The target is the ribonuclease VapC from Pseudomonadota.

Target sequence: MAVFDTSAVLAILLGEPGGDTAAAQLIDSLVSTVNVIEVLTRLVDGGATVSKAEAFFLQLGLQVVDLDHHQAIDAAGLRAATRHRGLSLGDRACLALARREGLPVLTADRQWEGLDVGVDIRQIR

Starting minibinder sequence: REFSREELEEAEREFDENYYRLRDRLAARGEGLSGEEYYELLKENIERFRAYMEALEEYQRRKRRQ

In silico complex, binder last:
């Protein structure tokens, strides 16, 4: 079980390096709705309709978790510890979900390496 | 090689048909799967999706240059 960030989901869907490693973790794994926005937007930018983008994403079987009030506060609190690495709003939402659930995060983003934010951060490539 | 509109539409139909078929197979099997077993059942459909997106992005890229 893990929380997937946007880069890990896209590595699966678009065949980027590390996608097979990430896909082995799909069962019982989670993704924040904030990261779903980013995934679907990438597919739409590539030309898919929103409906097709959603269908592609849903086949993965990830549990989609809404960003709630407590996660929003936690994500805001992560700003100081993550600003120097350039982590986005979606990255902090992903980390907030992982902190709430006590789960590792899967990512392809090297900017997350070495962050001390109480989350086990696992690189997929 | 440029993809025709007809080729892109056919790739889309093939993905749609396979997606629903494989989704139903996965629902029938669902219990007790490891993550690796789950991915193996999805892999063909994911590969078809990847091929479709590559074609779609290439079509849009060439269209923008014209």
């Amino acid at each position: 079980m893990a929380v997937f960030d946007t880069s890990a989901v896209l590595a699966i869907l678009l065949g980027e390096p590390g996608g097979d490693t990430a896909a082995a973790q799909l069962i019982d794994s989670l993704v924040s709705t904030v990261n779903v926005i980013e995934v679907l937007t990438r597919l739409v930018d590539g030309g898919a309709t929103v409906s097709k983008a959603e269908a592609f994403f849903l086949q993965l079987g990830l549990q989609v978790v809404d960003l709630d009030h407590h996660q929003a506060i936690d994500a805001a609190g992560l700003r100081a510890a993550t600003r120097h690495r350039g982590l986005s709003l979606g990255d902090r939402a992903c980390l907030a979900l992982a902190r709430r659930e006590g789960l590792p995060v899967l990512t392809a983003d090297r900017q997350w390496e070495g962050l001390d934010v109480g989350v086990d951060i696992r690189q997929i490539r | 090689r440029e993809f025709s509109r007809e080729e892109l539409e056919e790739a889309e139909r093939e993905f749609d048909e396979n997606y629903y078929r494989l989704r139903d197979r996965l629902a029938a099997r669902g219990e007790g799967l490891s993550g690796e077993e789950y991915y193996e059942l999805l892999k063909e459909n994911i590969e078809r999706f990847r091929a479709y997106m590559e074609a779609l992005e290439e079509y849009q890229r060439r269209k923008r240059r014209q």

All structures here are computed, and every statement about binding rests on a predicted interface score rather than a measurement.

## Variant 1: S34->T

S34->T, in a binder loop, scores about level with the starting design. Serine and threonine both only graze target I27, so the added methyl group appears to have little to engage. The starting design remains the running best.

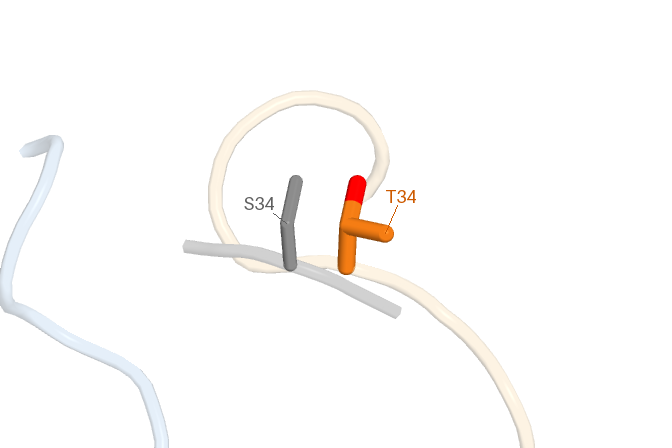
S34->T, with the old side chain in gray and the new in orange; target residues are blue in the close-ups, but none is near enough to appear here. In every panel, a dashed line is a polar contact in that particular model; the text goes by what most predictions agree on, which may be fewer bonds.

## Variant 2: S34->A + F49->M

S34->A + F49->M leaves predicted binding essentially unchanged. The loop alanine makes no lasting contact with the target. In the binder's second helix, F49 lies against target L13, L43 and F56, and methionine keeps L13 and F56. A flexible hydrophobic side chain seems an adequate substitute on this nonpolar patch, but neither substitution is carried forward.

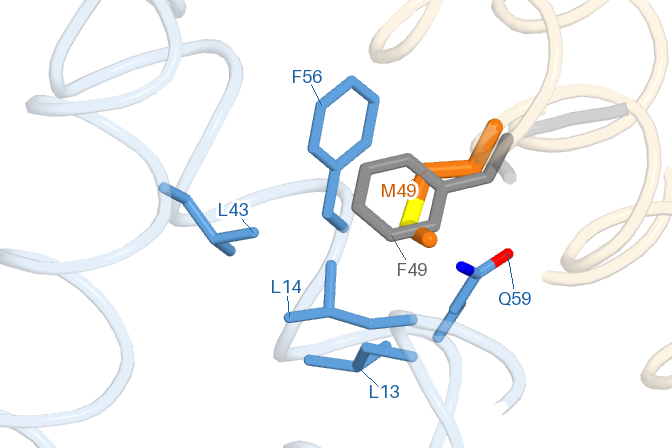
F49->M beside target L13, L14, L43, F56 and Q59.

## Variant 3: M53->F

M53->F, in the second helix, is predicted to strengthen binding. Phenylalanine retains the methionine's contacts with target L14, L43 and G46 and also reaches R42. The broad, rigid ring probably covers the leucines and the surface left open by glycine more fully. This variant becomes the running best.

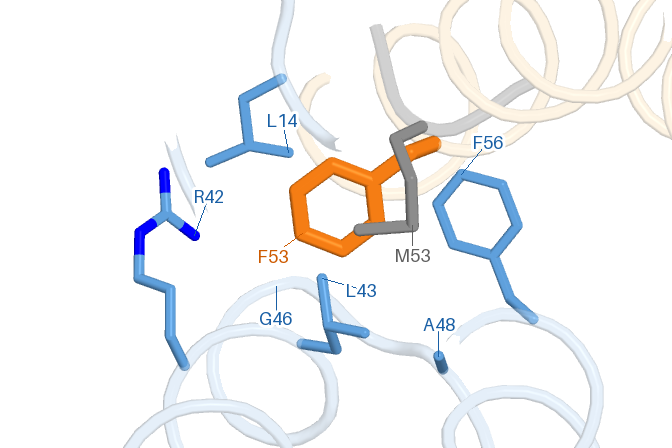
M53->F among target L14, R42, L43, G46, A48 and F56.

## Variant 4: Y38->H + Y52->W

Y38->H + Y52->W, both in the second helix, scores above the running best. Binder Y38 rests against target L26 and I27 and hydrogen-bonds to the backbone of L60; histidine trades these contacts for a hydrogen bond to the backbone of target Q59. Binder W52 keeps the tyrosine's contact with target K52 and extends to A48, plausibly because its ring system is larger. The gain cannot be assigned to either substitution, and both are carried forward.

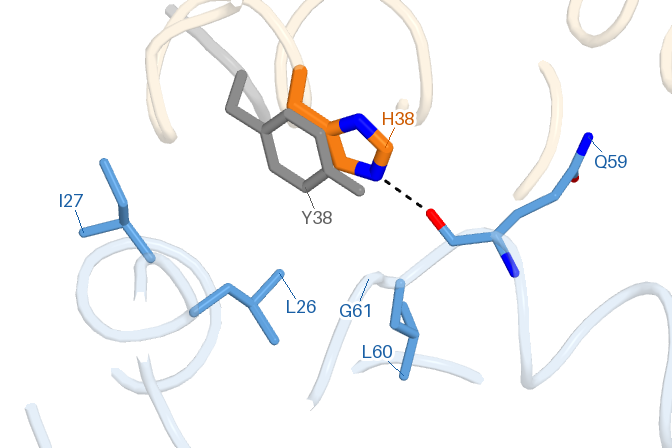
Y38->H near target L26, I27, Q59, L60 and G61.

## Variant 5: L42->A + F53->Q

With L42->A + F53->Q in the second helix, the modelled interaction gets much weaker. In the running best, binder L42 contacts target Q59 and L60, while binder F53 covers target L14, L43 and G46. The variant cannot be placed reliably on the target, so its contacts are unknown. Shortening one hydrophobic side chain and making another polar may remove too much nonpolar surface. The pair is discarded.

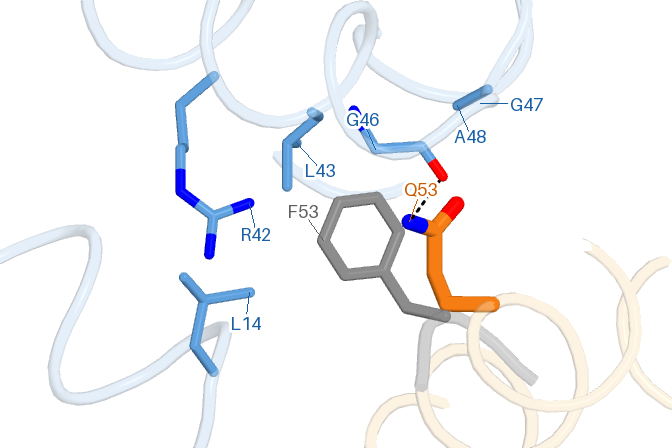
F53->Q with target L14, R42, L43, G46, G47 and A48.

## Variant 6: D16->S + R50->K

D16->S + R50->K is predicted to bind far worse than the running best. In the binder's first helix, the salt bridge from D16 to target K52 gives way to a hydrogen bond from serine, and neighboring F15 loses its hold on that lysine. In the second helix, K50 touches target L14 just as the arginine does. The lost charge pairing is the more visible explanation, although the lysine substitution may also contribute. Neither is kept.

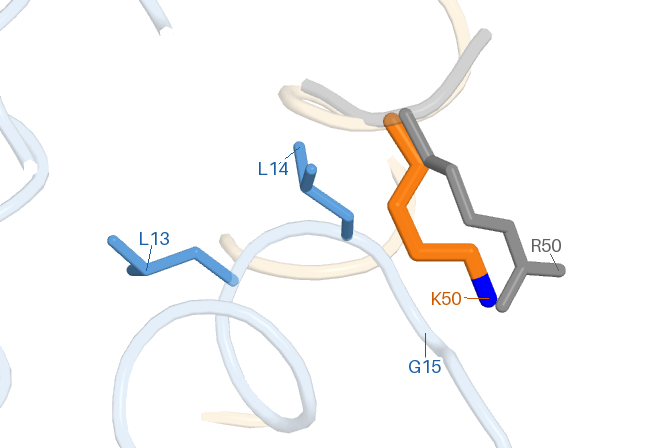
R50->K next to target L13, L14 and G15.

## Variant 7: L56->A

The predicted effect of L56->A, late in the second helix, is negative. Binder L56 spans target G46, G47 and A48, where a helix runs into a loop, whereas alanine only brushes G46. These small target residues offer little bulk, so the binder probably needs a longer side chain to close the gap. Leucine stays.

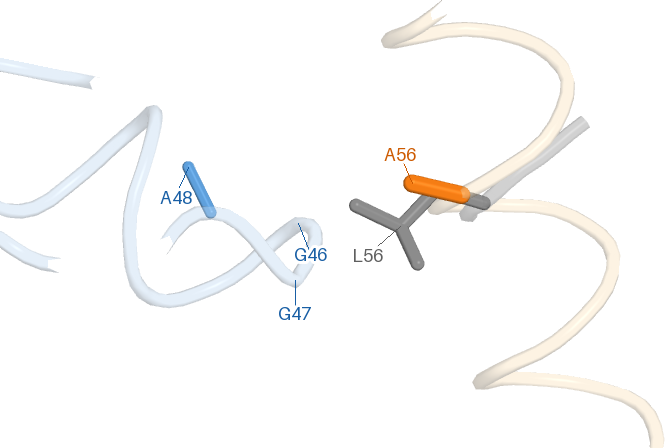
L56->A opposite target G46, G47 and A48.

## Variant 8: N45->A

N45->A, in the middle of the second helix, scores far above the running best. The asparagine hydrogen-bonds to target Q59, while the alanine sits against target F56. Binder Y19 also gains contact with target F56, and binder Y39 and I46 reach target A24 and I12, respectively, although I46 leaves F56.

A small nonpolar residue likely suits the edge of the aromatic ring better than an amide, which is costly to strip of water, and alanine also favors helices. The variant becomes the running best despite giving up a hydrogen bond.

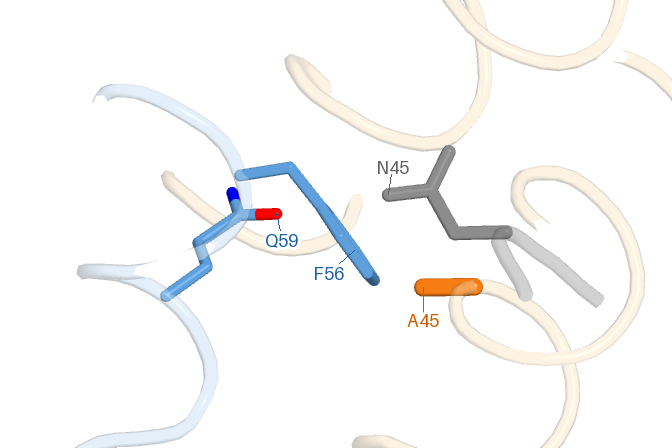
N45->A beside target F56 and Q59.

## Variant 9: D16->N + Y19->W

D16->N + Y19->W, both in the first helix, is predicted to weaken binding sharply. Neutral asparagine cannot form the aspartate's salt bridge and hardly reaches target K52. Binder Y19 lies across target A55, F56 and Q59, with a backbone hydrogen bond to Q59; tryptophan retains only the packing against Q59. Lost charge, poor fit of the larger ring, or both could be responsible. The running best is unchanged.

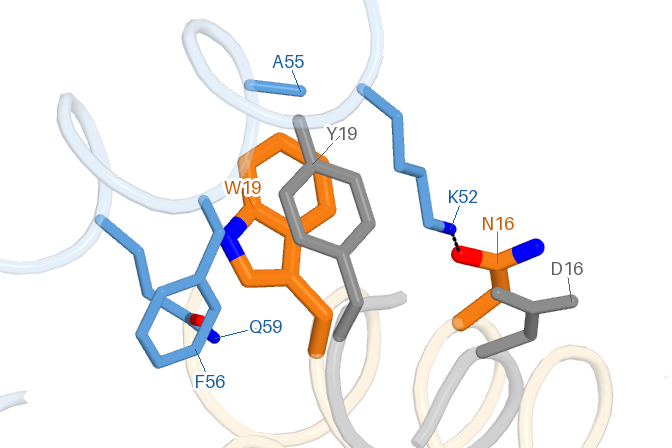
Y19->W and D16->N facing target K52, A55, F56 and Q59.

## Variant 10: L22->E + L56->M

L22->E + L56->M scores far below the running best. In the first helix, binder L22 leans on target Q59, but glutamate finds no stable partner. In the second helix, methionine keeps the leucine's contact with target G47 and loses A48. Binder Y19 also loses target F56 and its backbone hydrogen bond to Q59. The changes at either end may each contribute, and neither substitution is retained.

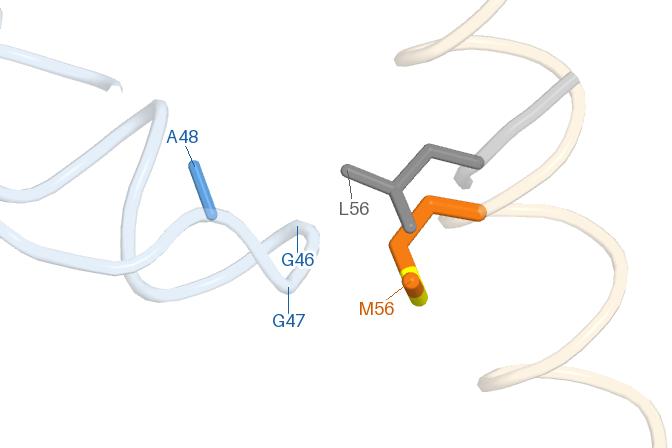
L56->M alongside target G46, G47 and A48.

## Variant 11: E47->Q

E47->Q, in the second helix, makes no appreciable difference to predicted binding. The glutamate has no persistent target contact, and glutamine just skims target D20. The position seems too peripheral for its charge to matter, and the running best keeps E47.

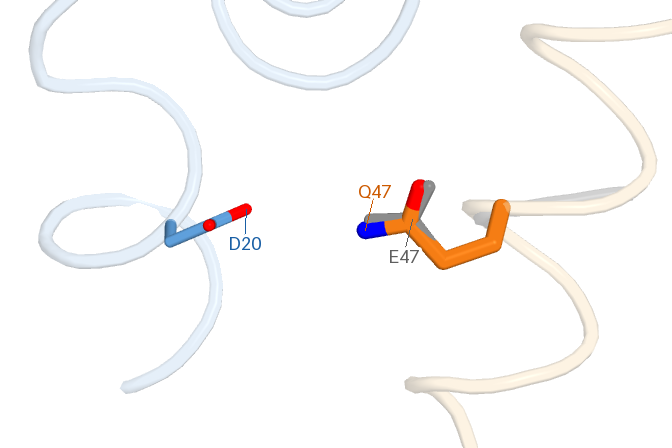
E47->Q near target D20.

## Variant 12: A51->N

The predicted effect of A51->N, also in the second helix, is neutral. Neither side chain engages the target consistently, which probably explains why a polar group is tolerated here. The substitution is not adopted.

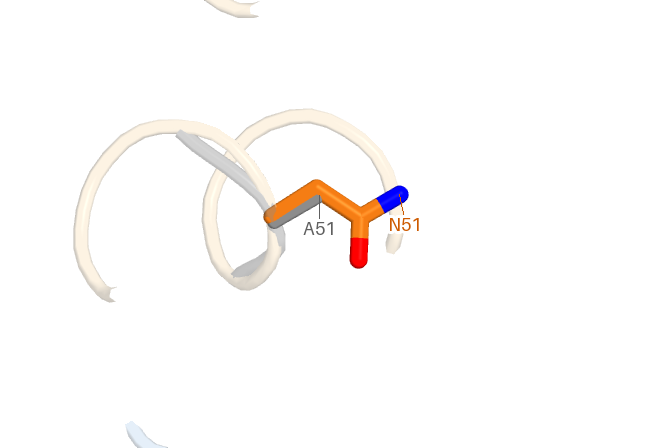
A51->N, with no target residue close enough to be shown.

## Variant 13: F49->Y

F49->Y, in the second helix, makes the modelled interaction much weaker. Tyrosine keeps target F56 but loses L13 and L43, touching Q59 instead. Binder F15 and Y19 both lose contact with target F56 as well. The added hydroxyl is probably unwelcome between the leucines, displacing the ring and disturbing its neighbors. Together with the tolerated methionine in variant 2, this suggests that nonpolar character matters more here than aromaticity. F49 stays.

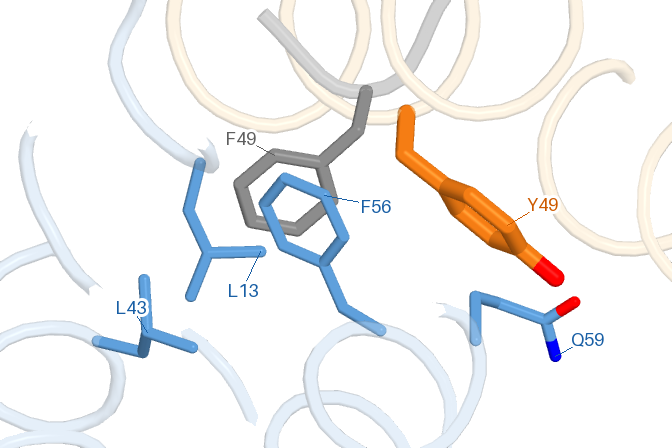
F49->Y among target L13, L43, F56 and Q59.

## Variant 14: L22->A + S34->T

L22->A + S34->T is predicted to bind better than the running best. In the first helix, alanine retains only a marginal contact with target Q59, and the loop threonine grazes target I27 as serine does. Meanwhile, binder L42 gains target Q59 and binder I46 regains target F56. The smaller residue at position 22 may let the second helix settle closer. S34->T alone is neutral in variant 1, but on a different background, so the credit remains uncertain. Both substitutions enter the running best.

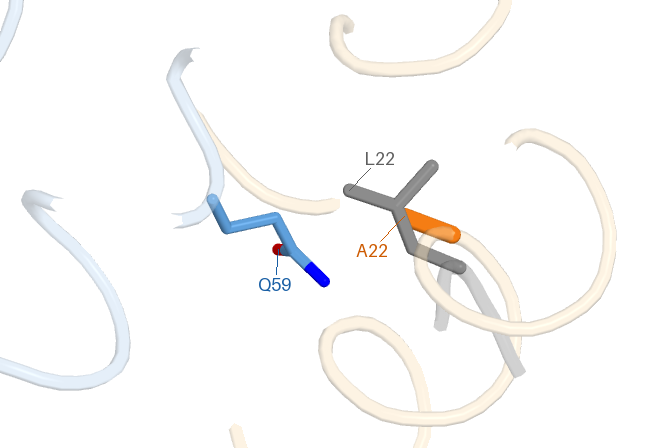
L22->A beside target Q59.

## Variant 15: A22->E + Y39->A

A22->E + Y39->A is predicted to weaken binding greatly. Glutamate in the first helix, like alanine, scarcely meets target Q59. Early in the second helix, binder Y39 hydrogen-bonds to target D20 and covers D20, A23 and A24, of which alanine keeps only A23. Losing the ring is a likely cause, but glutamate at position 22 also appears in low-scoring variant 10 and may share the blame. Both are dropped.

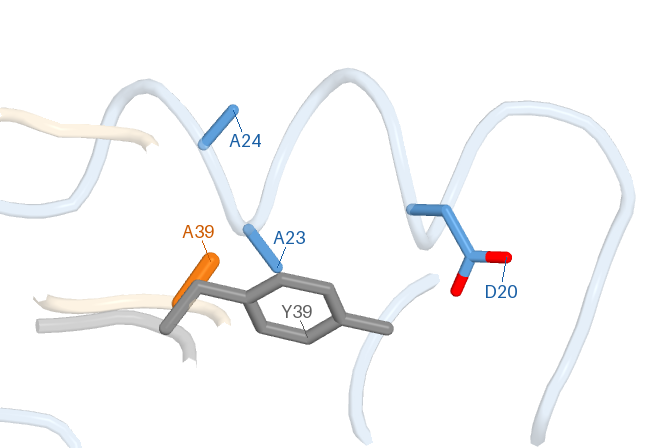
Y39->A opposite target D20, A23 and A24.

## Variant 16: F15->E

With F15->E, in the first helix, the design scores far below the running best. Phenylalanine contacts target K52 and F56; glutamate forms a salt bridge with K52 but abandons F56. Binder A45 also loses target F56, and binder F49 loses target L13. The new charge pair apparently cannot compensate for a loosened hydrophobic cluster, so F15 is retained.

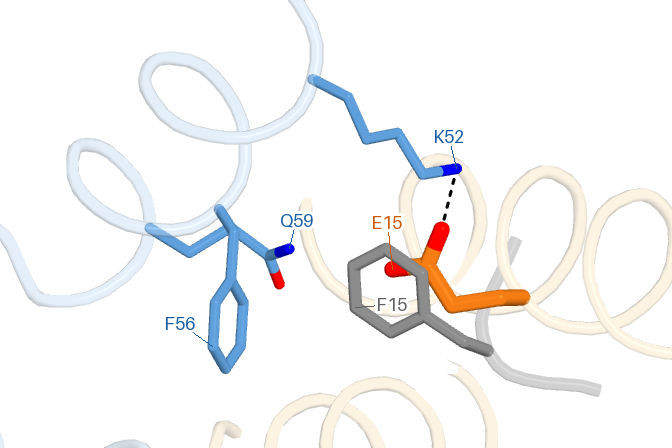
F15->E near target K52, F56 and Q59.

## Variant 17: Y39->N

Y39->N, in the second helix, is predicted to bind worse. Asparagine loses the hydrogen bond to target D20 and the packing against D20, A23 and A24, leaving only a faint contact with I27. Polarity alone seems insufficient: tyrosine offers both a flat surface for the alanines and the reach to bond with the aspartate. The substitution is not kept.

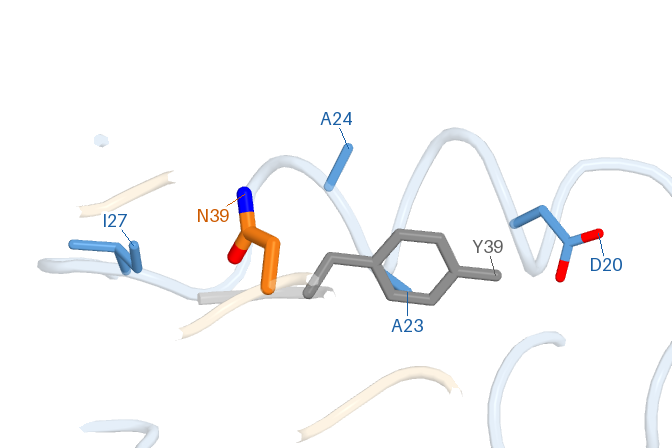
Y39->N with target D20, A23, A24 and I27.

## Final design and target preferences

The best design overall is variant 14, which is predicted to bind far better than the starting design. It carries L22->A + S34->T + Y38->H + N45->A + Y52->W + M53->F.

Final sequence: REFSREELEEAEREFDENYYRARDRLAARGEGLTGEEHYELLKEAIERFRAWFEALEEYQRRKRRQ

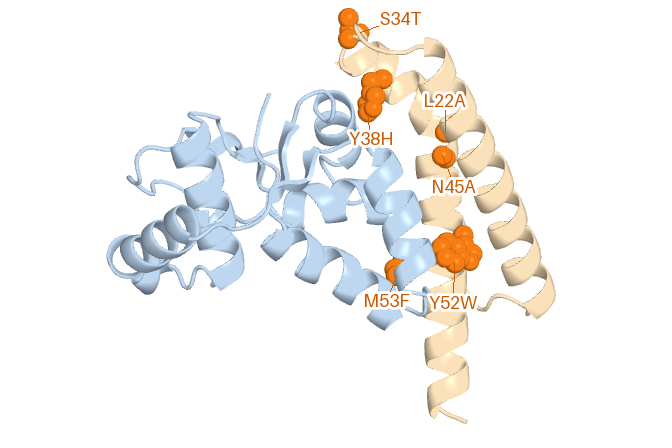
The final complex, with the target in pale blue, the binder in pale orange and the side chains that differ from the start as orange spheres.

The predictions favor close nonpolar coverage of target F56 and the nearby L13, L14 and L43. On the binder, this means phenylalanine at 15 and 53, a hydroxyl-free hydrophobic residue at 49, and a small alanine at 45, supported by Y19, L42 and I46. Binder L56 supplies the reach needed for target G46 to A48, and binder Y39 combines packing against target A23 and A24 with a hydrogen bond to D20.

Around this core, binder E12 and D16 pair with target K52, binder E57 with target R42, and binder R50 with target D20. Keeping an acid at 16 appears favorable, although it is only ever replaced alongside another residue. Likewise, binder A22, H38 and W52 have support only from paired substitutions, while positions 34, 47 and 51 appear tolerant of the changes tried.

The predictions argue against polar groups at binder positions 15, 45 and 49, short side chains at 39 and 56, and, less certainly, glutamate at 22 or glutamine at 53. Around target F56, they favor nonpolar packing even at the cost of a hydrogen bond or salt bridge.